Designing a minibinder against a bacterial copper(I)-binding protein

A methionine on one strand of the target, a bacterial copper(I)-binding protein, offers a binder both a backbone for hydrogen bonding and a flexible, greasy side chain. More methionines lie nearby, along with a proline- and glycine-containing loop. The binder is a helical protein of 76 residues. All structures and binding effects described here are inferred by computation, not measured.

Target sequence: MKKVKQALLAISLLLTGCAVASAEDVKAGDLVISQAWSRATPGGAKVAGGYLTIENKGTAADRLVSVSADIAGKAEVHEMAMDNGVMKMRPLDKGLVIDPGKTVKLAPGGNHLMLQELKGPFKQGDKVPVTLQFEKAGKVAVSLDVQAVGAQAPGDGGQMMQKMHDHSGMKM

Starting binder: MDRDEIIELIEEVVEEEGAIDDDEDIEDVLDRVFRKAVRRLKREHPHYSPSYFEYFLHEFLNEIVEEIKRFRRRRR

Predicted complex (target, then binder):
């Protein structure tokens, strides 16, 4: 009976401590914005990427025209592409169209938010507020969940950074 | 920006910076390598914005970490 009581207490403690404060879907008119995230920055970095998914459940197209964030002096919507081993990146001057019934994903190696002139570093676990400006939906506030350095997807626990962290934590 | 050029630059900068203190935390070496790589790309490609170099290098953060580890293994 003692082992069962201790096990129940430990299970209850673990379950109680597993409250997840993660980014929720943001609904704005016909748009659903989800999986908003960023990467932690190396020390002294002045740039960070922002990533998210936009679903248009409506019958008319919308357009992401601009982005802003208080922690960034400048923010833009960009695309990145690979062409014959050459990486190219440019601002989307005409914005990013989300056609009716379509989903557009901003991710590393593709379309992204480019936050420039950062006023401070991004650390894993931070929440970074940004404001998206859509032609039809208007201003939409979202929060980027900051993942580990080198993360490739939301909820990517930074498998490489966790291994680095473990080694660093074992030193002097 | 040529992917192979960035990889070669990473290898060069890690060789220059990774040998200074083998006991240093990898995160501190990464920060130093990243800053030096940005400065070198800016010097070699003055027509590009430094913000673009930083964003390009973010695609290589895992590769920088692995190169630091490889360099330390070779120095033993």
């Amino acid at each position: 009976m003692k082992k069962v009581k201790q096990a129940l207490l430990a299970i209850s403690l673990l379950l109680t401590g597993c409250a997840v404060a993660s980014a929720e879907d943001v609904k704005a008119g016909d748009l659903v914005i989800s999986q908003a995230w960023s990467r932690a920055t190396p020390g002294g970095a002045k740039v960070a990427g922002g990533y998210l998914t936009i679903e248009n459940k409506g019958t008319a197209a919308d357009r992401l025209v601009s982005v802003s964030a208080d922690i960034a002096g400048k923010a833009e919507v960009h695309e990145m592409a690979m062409d014959n081993g050459v990486m190219k990146m440019r601002p989307l001057d005409k914005g990013l169209v989300i056609d009716p019934g379509k989903t557009v994903k901003l991710a590393p190696g593709g379309n992204h938010l480019m936050l420039q002139e950062l006023k401070g570093p991004f650390k894993q676990g931070d929440k970074v507020p940004v404001t998206l400006q859509f032609e039809k939906a208007g201003k939409v506030a979202v929060s980027l969940d900051v993942q580990a350095v080198g993360a490739q997807a939301p909820g990517d626990g930074g498998q490489m950074m966790q291994k680095m962290h473990d080694h660093s934590g074992m030193k002097m | 920006m040529d992917r192979d050029e960035i990889i070669e630059l990473i290898e060069e900068v890690v060789e220059e910076e990774g040998a200074i203190d083998d006991d240093e935390d990898i995160e501190d070496v990464l920060d130093r390598v990243f800053r030096k790589a940005v400065r070198r790309l800016k010097r070699e490609h003055p027509h590009y914005s430094p913000s673009y170099f930083e964003y390009f290098l973010h695609e290589f953060l895992n590769e920088i970490v692995e190169e630091i580890k490889r360099f330390r293994r070779r120095r033993r």

Each trial mutates the reference, meaning the best binder so far, and mutations are carried forward only when they improve on it.

What do Asp25→Asn and Val65→Phe do to the binder's affinity? They are predicted to lower it. Loop position 25 has no lasting target contact either way. On helix 3, Phe65 reaches target Met161 and Met164, but the binder shifts and its Glu54 stops packing against target Lys46. The added contacts may come at the expense of the original fit.

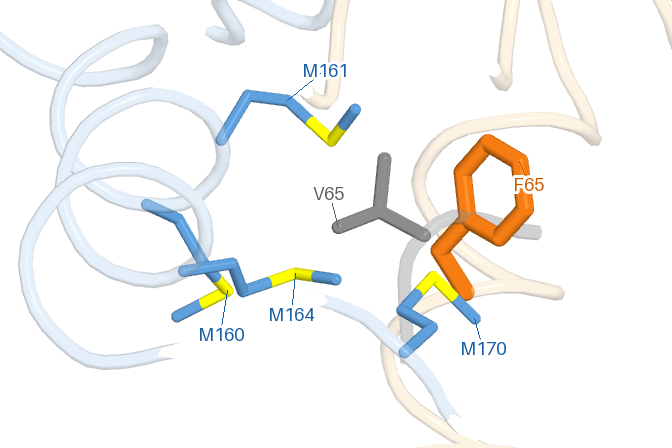
Val65→Phe, with the old side chain in gray, the new one in orange, and target residues including Met161 and Met164 in blue. These views use one predicted model apiece and draw its polar contacts as dashes; a bond that most other predictions lack is treated as absent in the text.

If the reference acquires Glu59→Ala, which way does binding move? Sharply downward, by prediction. Glu59, on helix 3, forms a salt bridge with target Arg39 and rests against target Met80. Alanine lacks both the charge and the reach, which may explain why the variant cannot be placed reliably on the target.

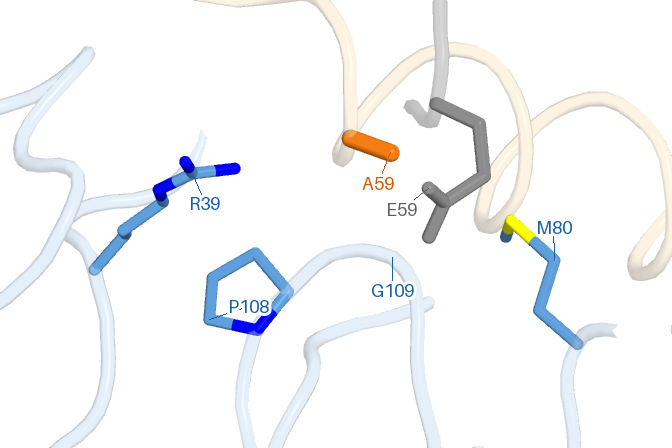
Glu59→Ala beside target Arg39, Met80, Pro108 and Gly109.

Would a variant with Arg3→Lys and Leu30→Phe outcompete the reference? No, it is expected to lose. Lys3 keeps the backbone hydrogen bond to target Gly85. Leu30 only grazes target Val149, whereas Phe30 meets target Pro42, Val149 and Met164. Binder Leu61 loses its contact with that proline, so the ring may crowd a neighbor, though neither mutation is tested alone.

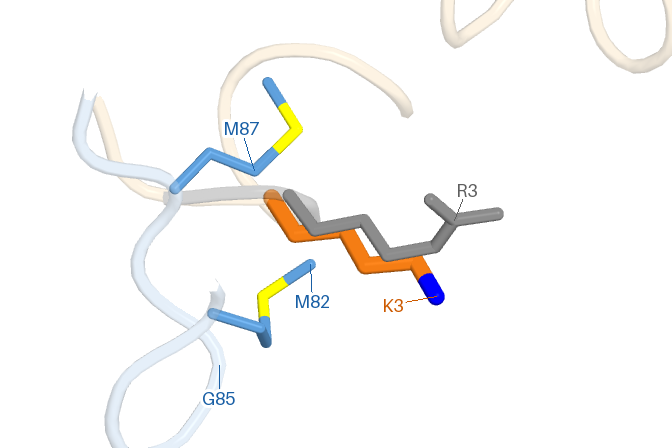
Arg3→Lys near target Met82, Gly85 and Met87.

Should the Tyr52→Arg variant bind worse than the reference? Yes, it is predicted to. Tyr52 lies against target Met89, and with arginine there no dependable bound arrangement emerges. Aromatic rings pair well with methionine, and a charged side chain is probably a poor substitute.

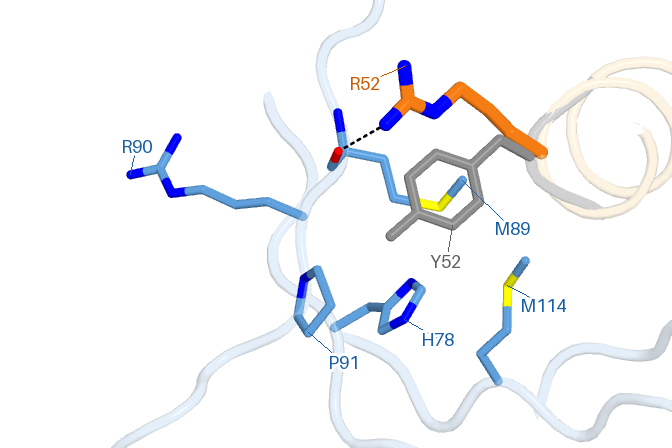
Tyr52→Arg with target His78, Met89 and Met114.

Are Lys69→Arg and Arg76→Gln likely to make the binder stickier? Yes, modelled binding improves, and both mutations enter the reference. Lys69 merely brushes target Met164, while Arg69 packs against target Met164 and His165 and hydrogen-bonds to that histidine and the target's Met161 backbone. Arginine's broad, donor-rich tip suits this role. Position 76 has no stable contact before or after, but its share cannot be separated.

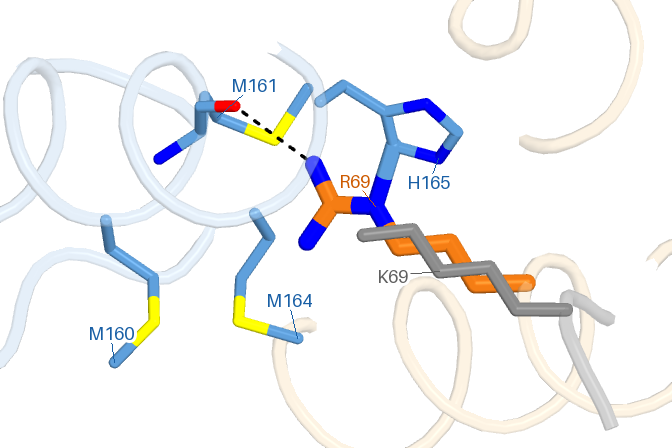
Lys69→Arg beside target Met161, Met164 and His165.

What does Asp31→Ser do to affinity? It raises the predicted affinity and is carried forward. On helix 2, both residues hydrogen-bond to the backbone of target Gly43, but packing moves from target Pro42 to Gly43, and binder Leu30 now meets the proline. A small, neutral side chain may fit this loop more comfortably. Elsewhere, binder His58 settles against target Arg39, and the gain comes despite binder Glu59 losing its salt bridge.

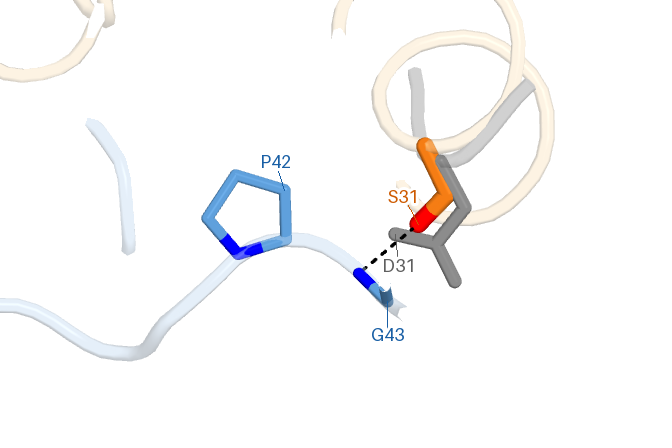
Asp31→Ser next to target Pro42 and Gly43.

If the reference takes on Leu30→Val and Phe56→Val, where does binding go? Probably nowhere, as the prediction stays flat. Val30 keeps target Pro42 but loses Val149, and Val56 keeps target Met87 but loses Met80 and Met89. New contacts, including a hydrogen bond from binder Asn62 to the target's Gly150 backbone, may compensate.

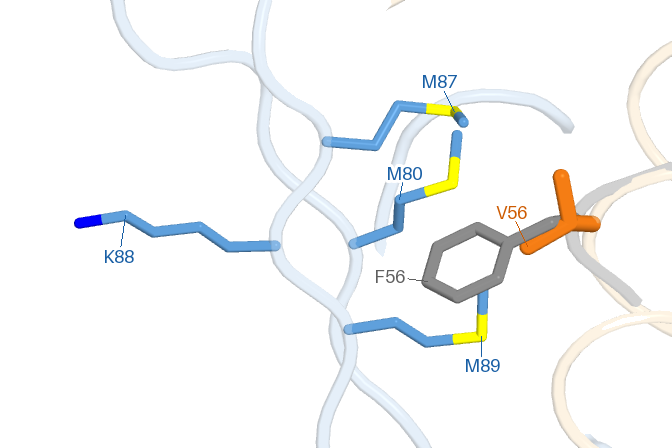
Phe56→Val among target Met80, Met87 and Met89.

Would the Tyr55→Met variant outcompete the reference? Plausibly not, since they are computed to be evenly matched. Methionine gives up the hydrogen bond to target Tyr51 and the contact with Met80, but retains target Val47, Met89, His112 and Met114 and adds Gly49. Binder Glu59 also regains its salt bridge. A flexible hydrophobic chain seems able to fill much of the ring's space.

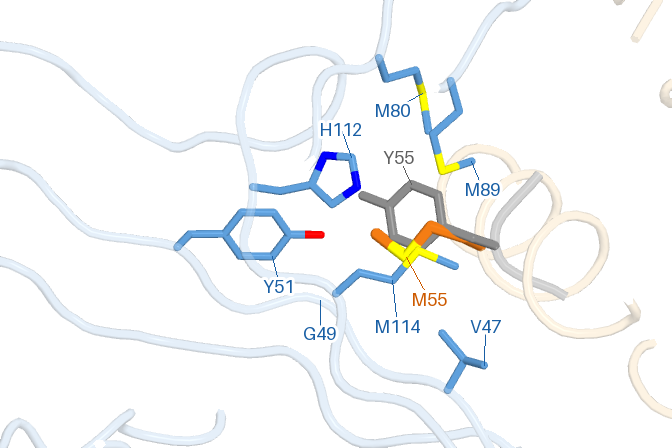
Tyr55→Met with target Val47, Tyr51, Met80, Met89, His112 and Met114.

Should Met1→Phe with Phe56→Met bind worse than the reference? Yes, weaker binding is expected. Position 1 keeps its backbone hydrogen bond to target Met87, while Met56 touches that residue but not target Met80 or Met89. Val56 loses the same contacts without a net penalty, so this loss alone does not explain the result.

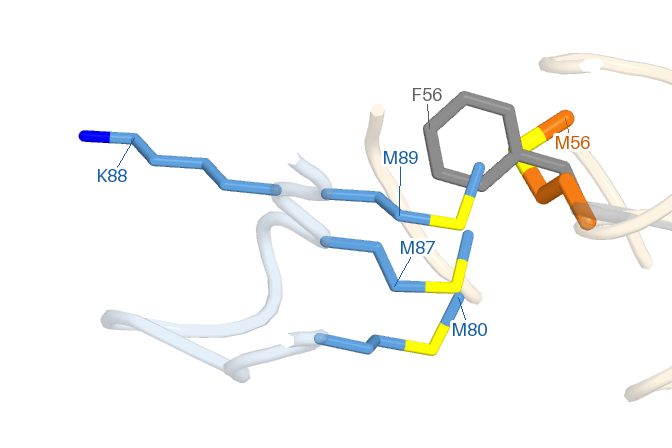
Phe56→Met facing target Met80, Met87 and Met89.

Are Ser31→Asn and Arg35→Gln likely to make the binder stickier? No, it is predicted to be less sticky. Both positions still hydrogen-bond to the target's Gly43 backbone, and Gln35 adds contact with target Gly44. However, binder Leu30 leaves target Pro42 and binder His58 stops packing against target Arg39, even as the salt bridge returns. Tyr55→Met causes similar shifts harmlessly, so the cause is unclear.

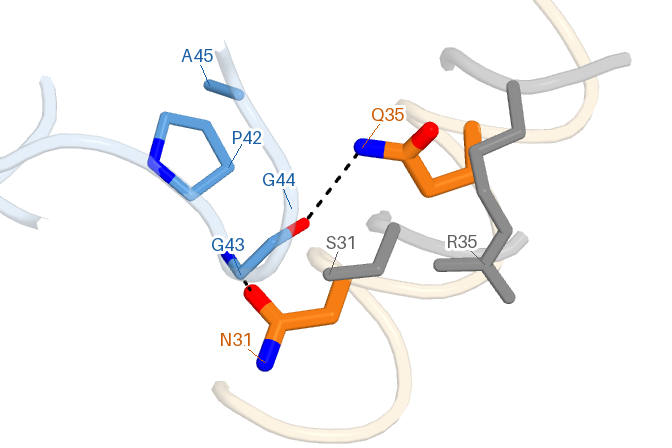
Ser31→Asn and Arg35→Gln along target Pro42, Gly43, Gly44 and Ala45.

What do Arg3→Lys and Glu54→Arg do to affinity? They lower the computed affinity greatly, leaving no trustworthy placement on the target. Arg3 only skims target Gly85 and Met87 in this reference, but Glu54 lies against target Lys46 and Val47 and hydrogen-bonds to their backbone. An arginine side chain cannot accept such bonds and brings positive charge near a lysine, a plausible cause, although Lys3 may contribute.

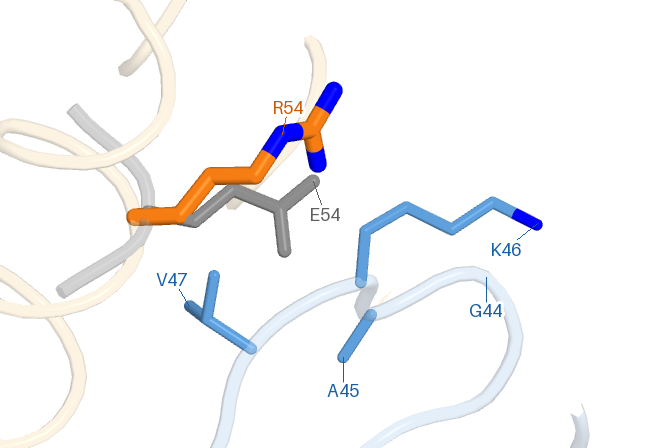
Glu54→Arg beside target Ala45, Lys46 and Val47.

If the reference acquires Ile7→Leu, which way does binding move? It is predicted to stay level. Neither residue at this helix 1 position holds a contact with the target, and the two are alike in size and greasiness.

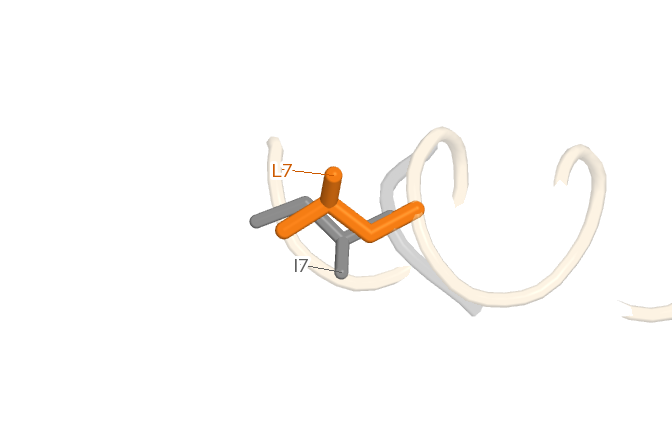
Ile7→Leu, with no target residue near enough to show.

Would a variant with Glu24→Ile and Glu54→Gln outcompete the reference? Yes, it is expected to, and it becomes the new reference. Loop position 24 makes no persistent contact in either form. Gln54 still packs against target Lys46 and Val47, keeping the backbone hydrogen bond only to Lys46. The contacts do not explain the gain, though removing negative charge from an acidic binder might matter.

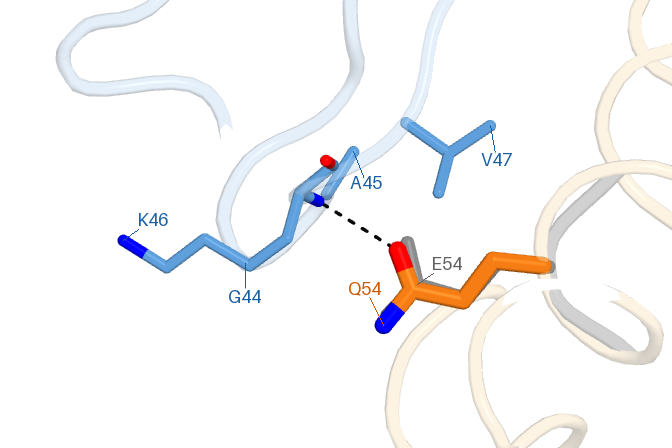
Glu54→Gln beside target Ala45, Lys46 and Val47.

Should the Asp25→Ser variant bind worse than the reference? No, its predicted binding is about the same. This loop position engages the target with neither side chain, which probably accounts for the tolerance.

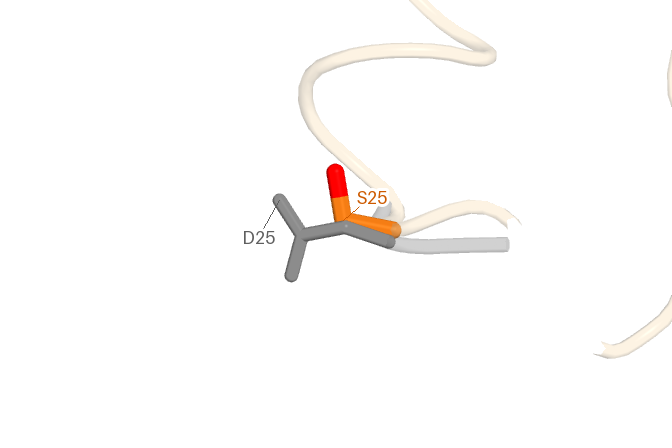
Asp25→Ser, with no target residue within drawing distance.

Are Tyr55→Met and Asn62→Lys likely to make the binder stickier? No, it is modelled as far less sticky. Met55 again loses target Tyr51 and Met80, while position 62 trades target Gly150 for Gln152 and Met161. Binder His58 also loses its packing against target Arg39 and its hydrogen bond to target Tyr51. Since Tyr55→Met alone is neutral in an earlier reference, suspicion falls on the long, charged lysine or on the combination.

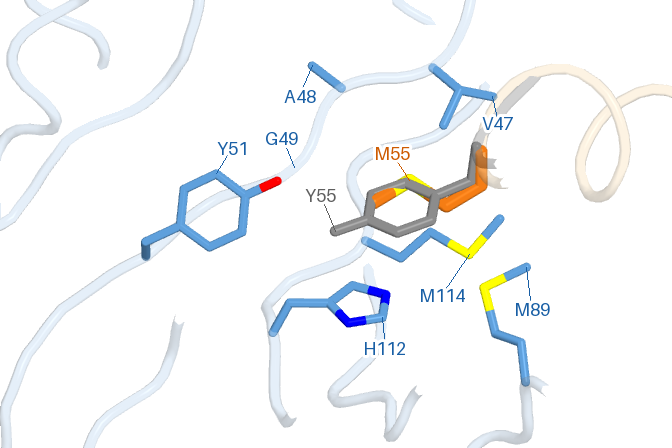
Tyr55→Met among target Val47, Gly49, Tyr51, Met89, His112 and Met114.

What do Ile26→Met and Tyr55→Met do to affinity? They lower it, according to the prediction. Position 26, on helix 2, forms no lasting target contact. Met55 keeps target Val47, Met89 and Met114, but now loses His112 as well as Met80 and Tyr51. Methionine may be a less dependable filler than tyrosine, or Met26 may disturb the binder's own packing.

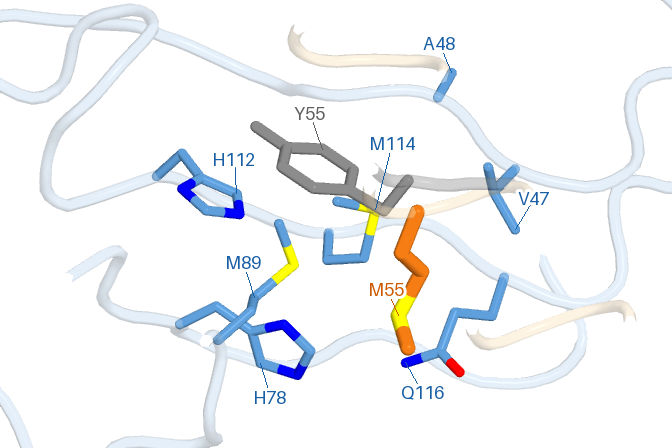
Tyr55→Met with target Val47, His78, Met89, His112 and Met114.

If the reference gains Ser51→Val and Phe60→Ile, which way does binding move? Downward, by prediction. Val51 touches target Val47 and Gln116 but has no hydroxyl to keep serine's hydrogen bond to that glutamine. Ile60 loses the ring's contact with target Met87, and binder Met1 lets go of the same residue. Either mutation could be responsible.

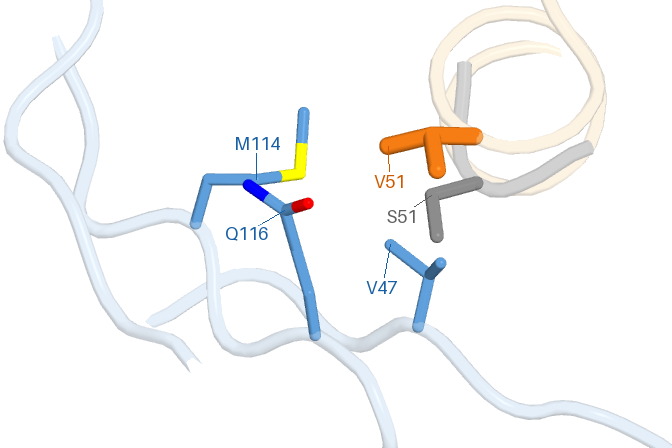
Ser51→Val near target Val47, Met114 and Gln116.

The best design overall carries Glu24→Ile, Asp31→Ser, Glu54→Gln, Lys69→Arg and Arg76→Gln, and is predicted to bind far better than the starting binder.

Final binder: MDRDEIIELIEEVVEEEGAIDDDIDIEDVLSRVFRKAVRRLKREHPHYSPSYFQYFLHEFLNEIVEEIRRFRRRRQ

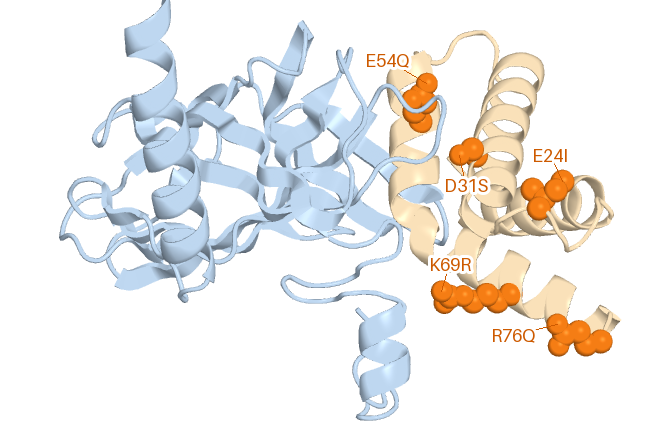
The final complex, with the target in pale blue, the binder in pale orange, and side chains that differ from the start as orange spheres.

The predictions favor an aromatic face on helix 3, with binder Tyr52, Tyr55, Phe56 and Phe60 covering target Met80, Met87, Met89 and Met114. Methionine at 55 or valine at 56 can be tolerated in some settings, but brings no gain. Around this face they favor polar binder residues: Ser51 for target Gln116, Gln54 for the target's Lys46 backbone, His58 for target Arg39 and Tyr51, and Asn62 for target Gly150. Glutamate is preferred to alanine at 59, where it finally meets target Met80, Pro108 and the Gly109 backbone without the salt bridge.

At the edges, binder residues 1 and 3 pair with the target's backbone, while a small Ser31, hydrophobic Leu30, Phe34 and Leu61, and hydrogen-bonding Arg35 hold the target loop around Pro42. Arg69 arrives in a favored pair, though its contacts are not among those of the final interface. The predictions argue against arginine at 52 and, less certainly because they come with other mutations, against positive charge at 54 or 62 and bulky rings at 30 or 65.